The target was the copper amine oxidase-like N-terminal domain-containing protein from Armatimonadota.

Target sequence: MKALVLAAIALSSVAMAGGEYPLVKVNGKPVEFKGTQPHTIVGRVMVPVRGVFEAIGAYVEYNPVNHRVTARRANEEIDLGLGDKLAHRNGAEIELDVAPLTIEGRMMVPLRFIAESLGATVDYVKDTRTVEITTNENIPGVKQPPR

Starting minibinder sequence: NNSLDEGEEVDIEEFIKSLPPELLEFMRQEIEKFEEEHPMSKYSEHELFLLIMKLFNKILEFFKQHSPEHARKWNAFRLQVYNIYKAEQ

Predicted starting complex, target first:
């Protein structure tokens, strides 16, 4: 429901102003976000499209013509688009709880879905507002990013 | 009559950044109380939206008493959100 999402952005923006935004760790290391920070929207952690997926070891490609993002890690590929609840995981359609959206001119994407679809484990630590992502550092078949 | 269709569009992120500290702190406190009282997992999207609209009204009444300028912009955002909700029905 778009109205709920817009209302929830307001709540998250207030938390942002108070420094109460979600933190992200990958394999125990904090992910630093330049500019727009992670937001919680309707109970889902949303992140800027590039920072966290590179930390996971995923290659991320953005298509500015159709506003879609493709991310690849190991044998997994996902595709999602701005304002579209229909994502693809290895070509199969999956419905997102929250569609990718724009905050401060940056595309924000659902962290848990993306990380889990790329083979990572996601835990949320409530006491520290931290999303902890765990990957297998030696995952067989991890492909080199295209140049 | 185009007032509802052409209502002011508020950049909510910019508005929040511009708030005086006293107004921002009131919002932060009310949102914290709201989240403690209403765990999101217990509510449908429609129920949660209506609860948030009540929270928005409480914030509006506080802003009216403290800063008419900020109250006007907050109300414009509240109406923007509500108009989107109506269009979704």
């Amino acid at each position: 429901m778009k109205a709920l999402v817009l209302a929830a952005i307001a709540l998250s923006s207030v938390a942002m102003a108070g420094g109460e935004y979600p933190l992200v760790k990958v394999n125990g290391k904090p992910v630093e976000f330049k500019g727009t920070q992670p937001h919680t929207i309707v109970g889902r952690v949303m992140v800027p499209v590039r920072g966290v997926f590179e930390a996971i070891g995923a290659y991320v490609e953005y298509n500015p013509v159709n506003h879609r993002v493709t991310a690849r890690r190991a044998n997994e590929e996902i595709d999602l688009g701005l304002g579209d609840k229909l994502a693809h995981r290895n070509g199969a359609e999956i419905e997102l709880d929250v569609a990718p959206l724009t905050i401060e001119g940056r595309m924000m994407v659902p962290l848990r879905f993306i990380a889990e679809s790329l083979g990572a484990t996601v835990d949320y630590v409530k006491d520290t507002r931290t999303v902890e992502i765990t990957t297998n550092e030696n995952i067989p078949g991890v492909k080199q990013p295209p140049r | 009559n185009n007032s509802l269709d052409e209502g002011e569009e508020v950049d909510i992120e910019e508005f929040i950044k511009s708030l005086p500290p006293e107004l921002l702190e009131f919002m932060r406190q009310e949102i914290e109380k709201f989240e403690e009282e209403h765990p999101m997992s217990k509510y449908s999207e429609h129920e949660l939206f209506l609860l948030i609209m009540k929270l928005f009204n409480k914030i509006l009444e506080f802003f009216k008493q403290h800063s008419p300028e900020h109250a006007r912009k907050w109300n414009a955002f509240r109406l923007q959100v509500y108009n989107i909700y109506k269009a979704e029905q």

All structures and outcomes here were predicted rather than measured, and real binding may differ.

## Step 1: I12V

The binder's I12, in helix 1, rested against target A10. With I12V, predicted binding was about as tight as before. Valine still reached A10, so the extra carbon seemed dispensable. The starting design remained the parent.

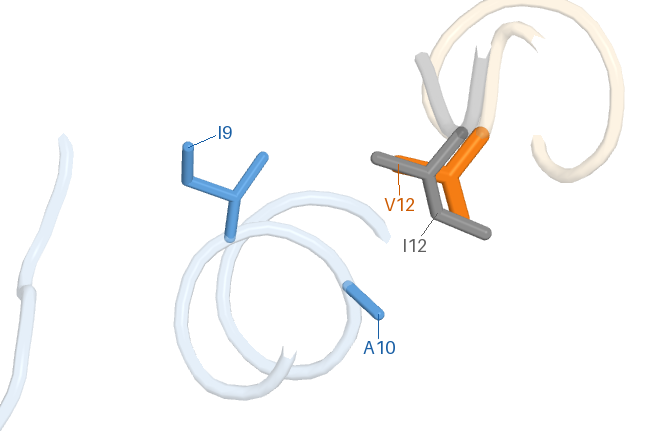
I12V beside target I9 and A10, with the old side chain gray, the new one orange and target residues blue. Only one of the repeated predictions is pictured each time, with dashes for its possible hydrogen bonds; the discussion ignores those that don't recur across predictions.

## Step 2: R28M+E88L

Binder R28 touched target V14 and formed a salt bridge with E20, while binder E88 lay against target M1 and K2 and hydrogen-bonded to the K2 and A3 backbone. When R28M+E88L was introduced, predicted binding declined sharply, and the parent was kept. The variant could not be placed reliably. Neither new side chain could supply the former polar bonds, and either loss may have mattered.

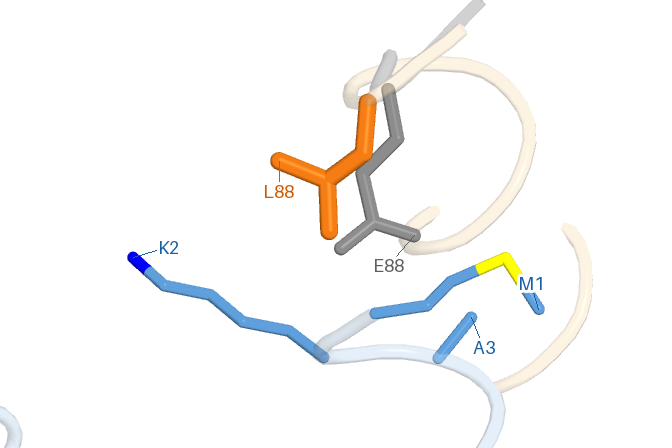
E88L, overlaid on the parent's pose, near target M1, K2 and A3.

## Step 3: E9D+E13M+E32R

Binder E13 lay against target E104, whereas E9 and E32 had no stable partners. Modelled binding after E9D+E13M+E32R was stronger, and this became the parent. M13 touched target I103 and E104, R32 paired with target E20, and binder R28 reached target G18; D9 stayed free. Replacing two acids near target glutamates probably improved the charge match.

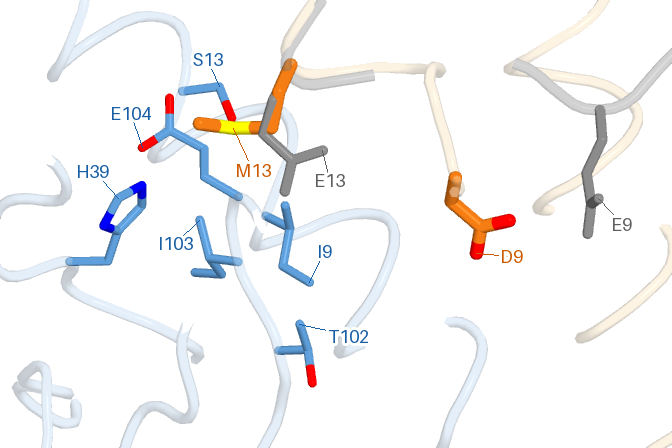
E13M and E9D near target I9, I103 and E104.

## Step 4: I31V+M40A

Binder I31, in helix 2, met target L11 and V14, and loop residue M40 met target V42 and G43. The I31V+M40A variant was a stronger predicted binder and replaced the parent. V31 kept both partners and A40 kept V42. Binder F34 gained target L11, while L24 lost target V14. The smaller side chains may have let the surfaces settle together.

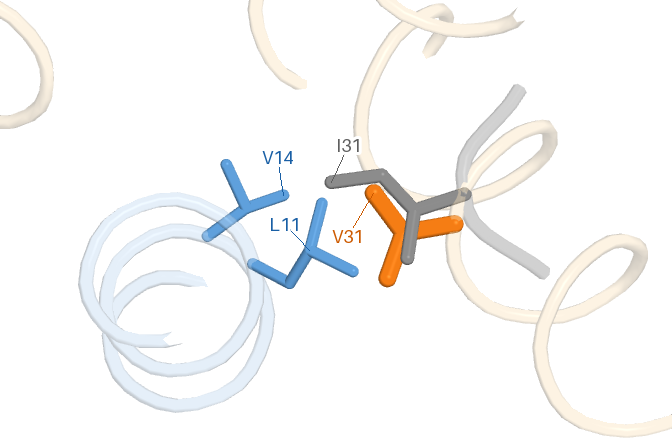
I31V beside target L11 and V14.

## Step 5: L48Y

Binder L48, in helix 3, leaned on target L4. L48Y rendered the binder more potent in the prediction and was carried forward. Tyrosine met target V42 instead, and binder E45 lost its hydrogen bond to the target's M1 backbone. The ring's longer reach toward the V42 loop probably outweighed these losses.

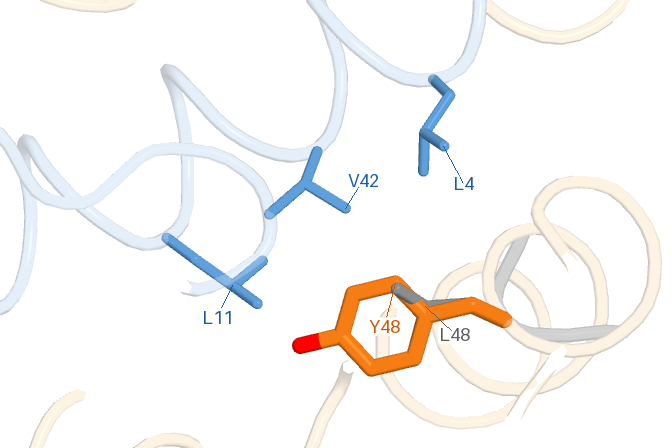
L48Y among target L4, L11 and V42.

## Step 6: E45I+L55W

Binder E45 touched target L4 and formed a salt bridge with K85, while binder L55 grazed target L11. Once E45I+L55W was made, predicted recognition deteriorated greatly, so the parent stood. I45 contacted target M1 and L4, and W55 rested on L11. The added nonpolar contact apparently could not offset the lost charge pair, the bulk of tryptophan, or both.

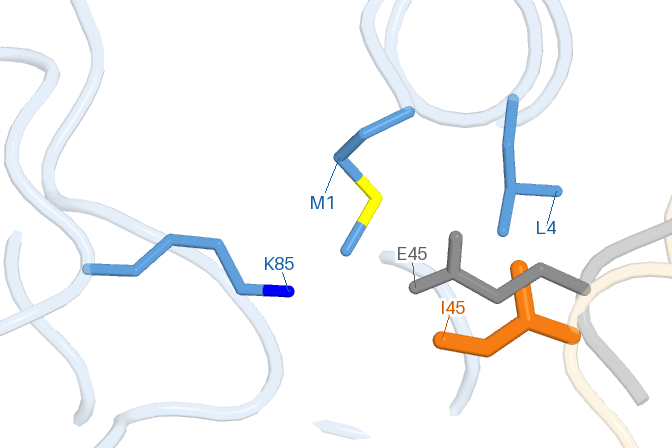
E45I near target M1, L4 and K85.

## Step 7: A40F+F56A

Binder A40 touched target V42, and F56 covered target A7, A10 and L11. With A40F+F56A, the binder was predicted to hold less tightly, and both edits were dropped. F40 met V42, but A56 lost steady contact. Binder Y48 left V42, while F49 gained target A7. Uncovering the target helix was one likely cost, and competition for V42 another.

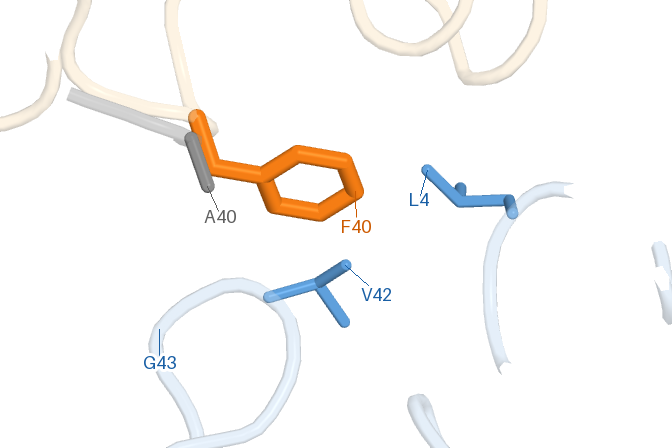
A40F near target L4, V42 and G43.

## Step 8: D5G+I84L+K86L

Binder I84, in helix 4, touched target K2 and A3; D5 and K86 had no lasting contacts. When D5G+I84L+K86L was introduced, computed binding held steady, and the parent stayed. L84 kept both partners, although binder V81 lost A3, suggesting that either aliphatic shape could serve at 84.

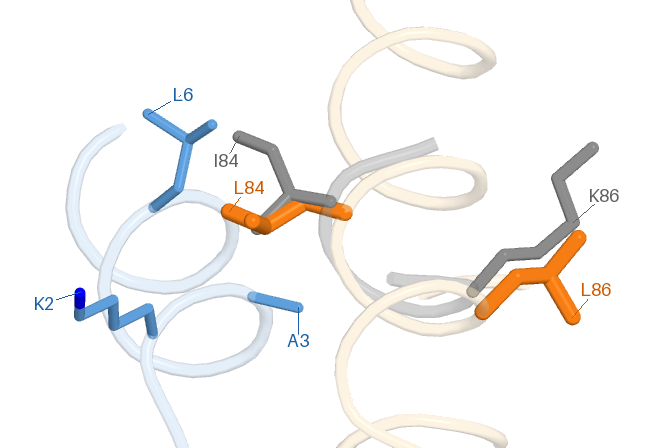
I84L and K86L with target K2, A3 and L6.

## Step 9: E45Q+Y48R+F49N

In binder helix 3, E45 engaged target L4 and K85, Y48 met target V42, and F49 covered target M1, A3 and L4. Predicted binding after E45Q+Y48R+F49N was far weaker, and the variant was discarded. Q45 touched M1 and L4 without the salt bridge, R48 only brushed V42, and N49 kept just L4. Binder I52 also lost target L11, and R28 lost target G18. Replacing aromatic rings with polar groups probably suited this nonpolar surface poorly, though the lost charge pair could have contributed.

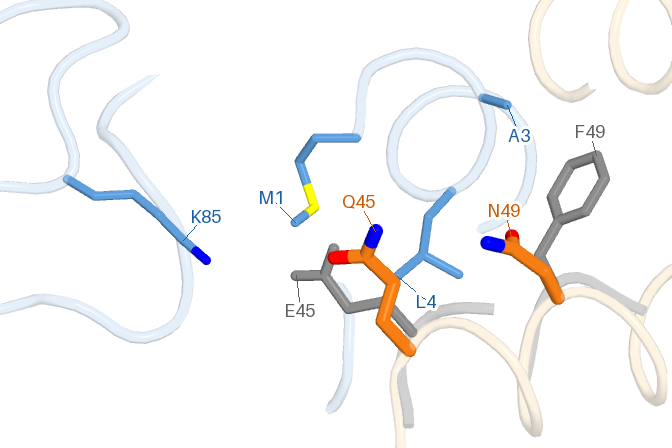
E45Q and F49N near target M1, A3, L4 and K85.

## Step 10: M13E+Y48L+I84T

Binder M13 touched target I103 and E104, Y48 touched target V42, and I84 touched target K2 and A3. The M13E+Y48L+I84T variant was a weaker predicted binder and was not kept. E13 retained only I103, L48 returned to target L4, and T84 held both partners. Undoing Y48 probably contributed, given its isolated benefit in step 5.

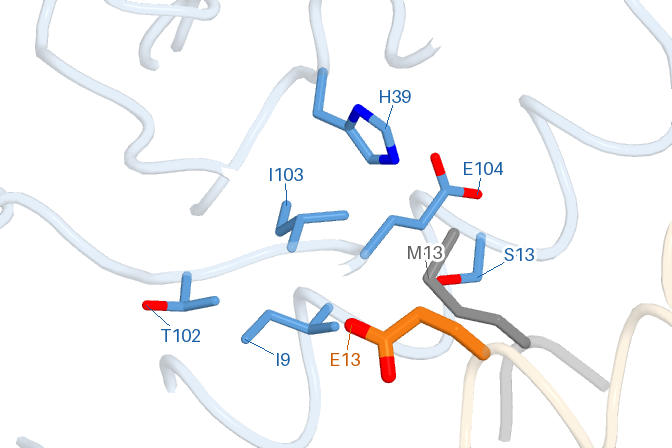
M13E near target I9, I103 and E104.

## Step 11: M13E+I16M

In binder helix 1, M13 met target I103 and E104, and I16 met target S13 and V14. M13E+I16M rendered the binder less potent in the model, leaving the parent in place. The new methionine kept both contacts, but E13 sat close to the like-charged E104, making repulsion a plausible cause.

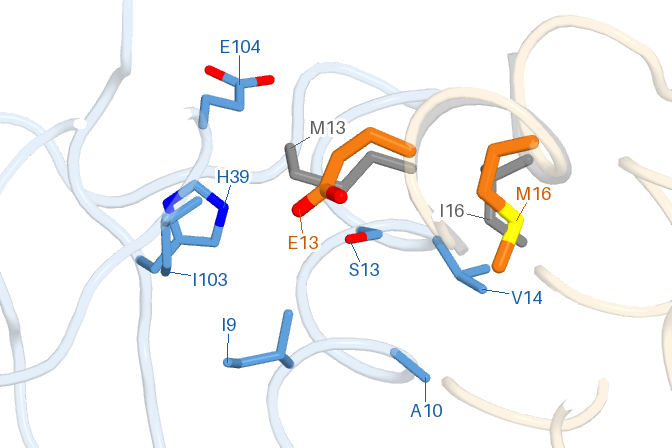
M13E and I16M near target S13, V14, I103 and E104.

## Step 12: I12V+F49Y+F77Y

Binder I12 touched target A10, F49 covered target M1, A3 and L4, and F77 met target L6 and A10. Once I12V+F49Y+F77Y was made, predicted recognition continued essentially unaltered, and the parent was retained. V12 and Y49 kept their partners, while Y77 traded its packing for a hydrogen bond to the L6 backbone. Both aromatic sites seemed to tolerate a hydroxyl.

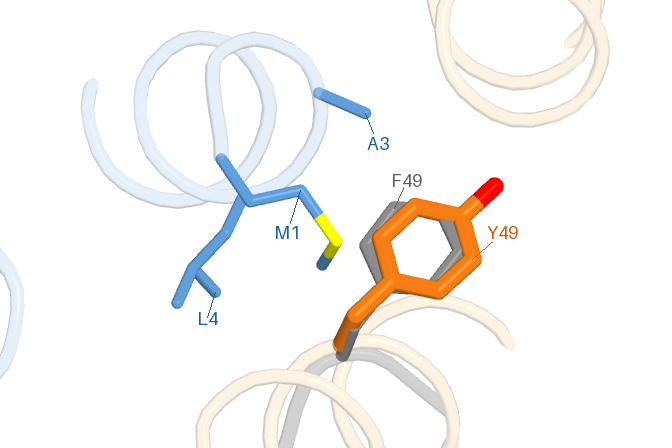
F49Y beside target M1, A3 and L4.

## Step 13: V81W

Binder V81, in helix 4, sat against target A3 and L6. With V81W, the binder was expected to hold far less tightly, and the edit was rejected. Tryptophan added target A7 and a hydrogen bond to the A3 backbone. However, binder E45, Y48 and F49 lost target K85, V42 and A3, respectively. The large ring probably shifted the target against helix 3, gaining local contacts at the expense of the overall fit.

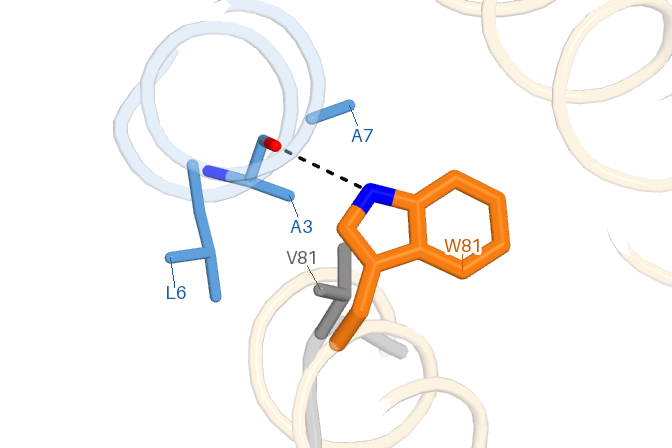
V81W beside target A3, L6 and A7.

## Step 14: K17L+M27K+F77L

Binder K17 formed a salt bridge with target E104, M27 touched target V14, and F77 met target L6 and A10. When K17L+M27K+F77L was introduced, predicted binding fell steeply, and the parent stood. No dependable bound structure emerged. A lost charge pair, a charge beside V14 and a missing ring were all possible causes.

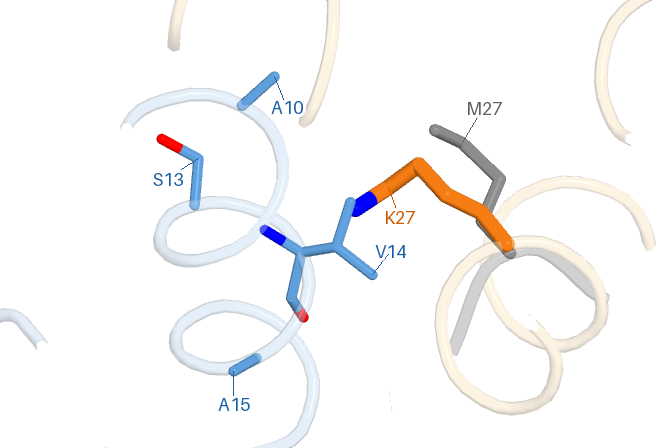
M27K, overlaid on the parent's pose, near target A10, S13, V14 and A15.

## Step 15: Q80R

Binder Q80, in helix 4, leaned on target L6. Computed binding after Q80R was stronger, and the variant became the parent. Arginine itself had no steady target partner. Instead, binder E8 reached L6, and D9 touched target I9 and hydrogen-bonded to the E104 backbone, while binder R28 lost target G18. Helix 1 may have seated better, but the contacts did not explain how arginine helped.

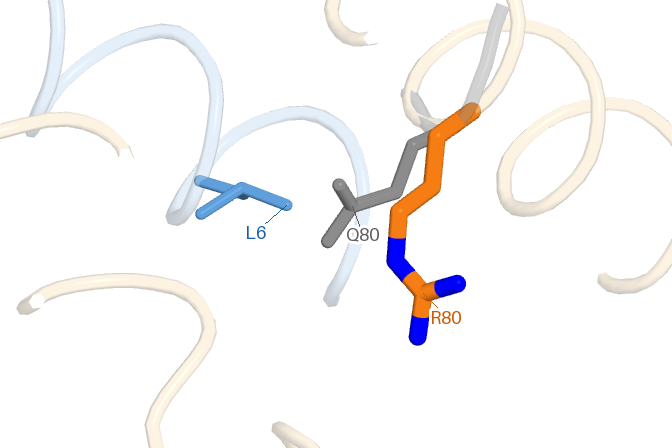
Q80R near target L6.

## Step 16: M13L+V31A+F77W

Binder M13 now met target I9, I103 and E104; V31 met target L11 and V14; and F77 met target L6 and A10. The M13L+V31A+F77W variant was a much weaker predicted binder and was set aside. L13 and A31 only grazed their partners, W77 kept just A10, and binder E8 and D9 lost their new contacts. Looser packing, added bulk at 77, or both may have been responsible.

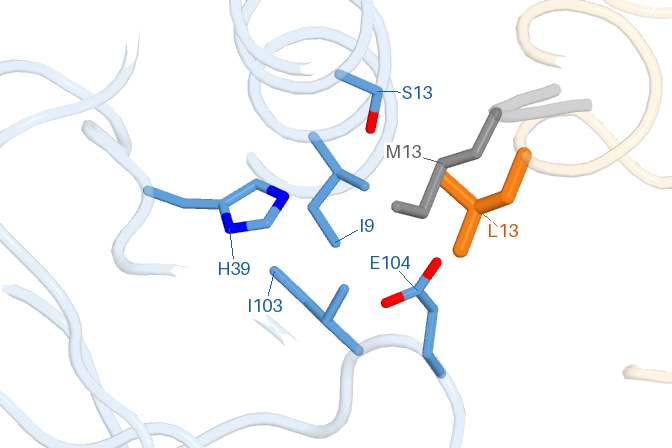
M13L near target I9, S13, I103 and E104.

## Step 17: S3G+L4D+M13E

In the binder's opening loop, S3 brushed target K2 and L4 rested on target L6, while helical M13 met target I9, I103 and E104. S3G+L4D+M13E rendered the binder less potent in the prediction, so the parent stayed. G3 and D4 made no stable contacts, E13 only skimmed its surroundings, and binder E8 and D9 disengaged. Acids were probably poor substitutes for the two nonpolar side chains.

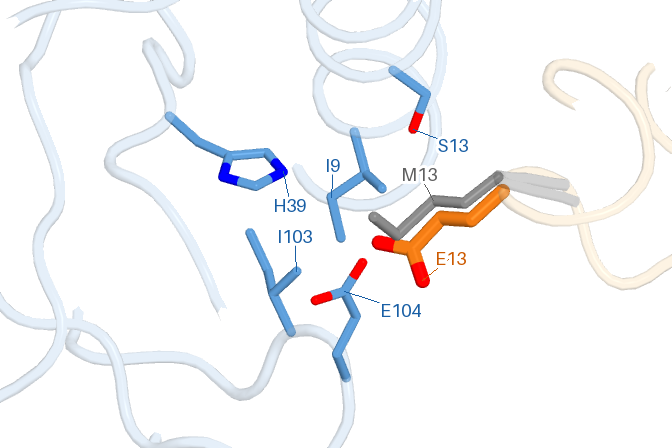
M13E near target I9, S13, I103 and E104.

## The resulting design

The best design carried E9D+E13M+I31V+E32R+M40A+L48Y+Q80R. It was predicted to bind far better than the start, with a confidently modelled interface.

Final sequence: NNSLDEGEDVDIMEFIKSLPPELLEFMRQEVRKFEEEHPASKYSEHEYFLLIMKLFNKILEFFKQHSPEHARKWNAFRLRVYNIYKAEQ

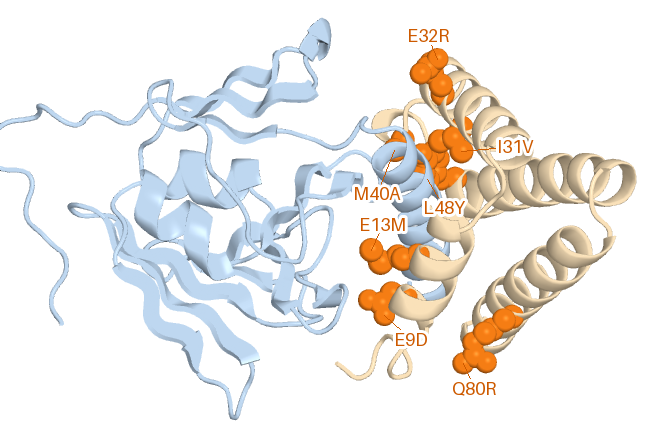
The final complex, with the target pale blue, the binder pale orange and side chains changed from the start as orange spheres.

The predictions favored a nonpolar cradle around the target's N-terminal helix, built from binder I16, M27, V31, F34, I52, V81 and I84, with rings at 49, 56 and 77. Tyrosine was tolerated at 49 and 77. Beyond that helix, they favored methionine at binder 13 near target I103 and E104, and tyrosine at 48, with a small neighbor at 40, against target V42. Arginine at 80 appeared to help indirectly.

The favored designs also kept polar anchors: binder R28 and R32 to target E20, E45 to target K85, and E88 to the target's K2 and A3 backbone. Tryptophan at 81 was the clearest thing to avoid. On the evidence of combined edits, the predictions also disfavored glutamate at 13, removing the cradle's rings, and exchanging charged anchors for nonpolar side chains.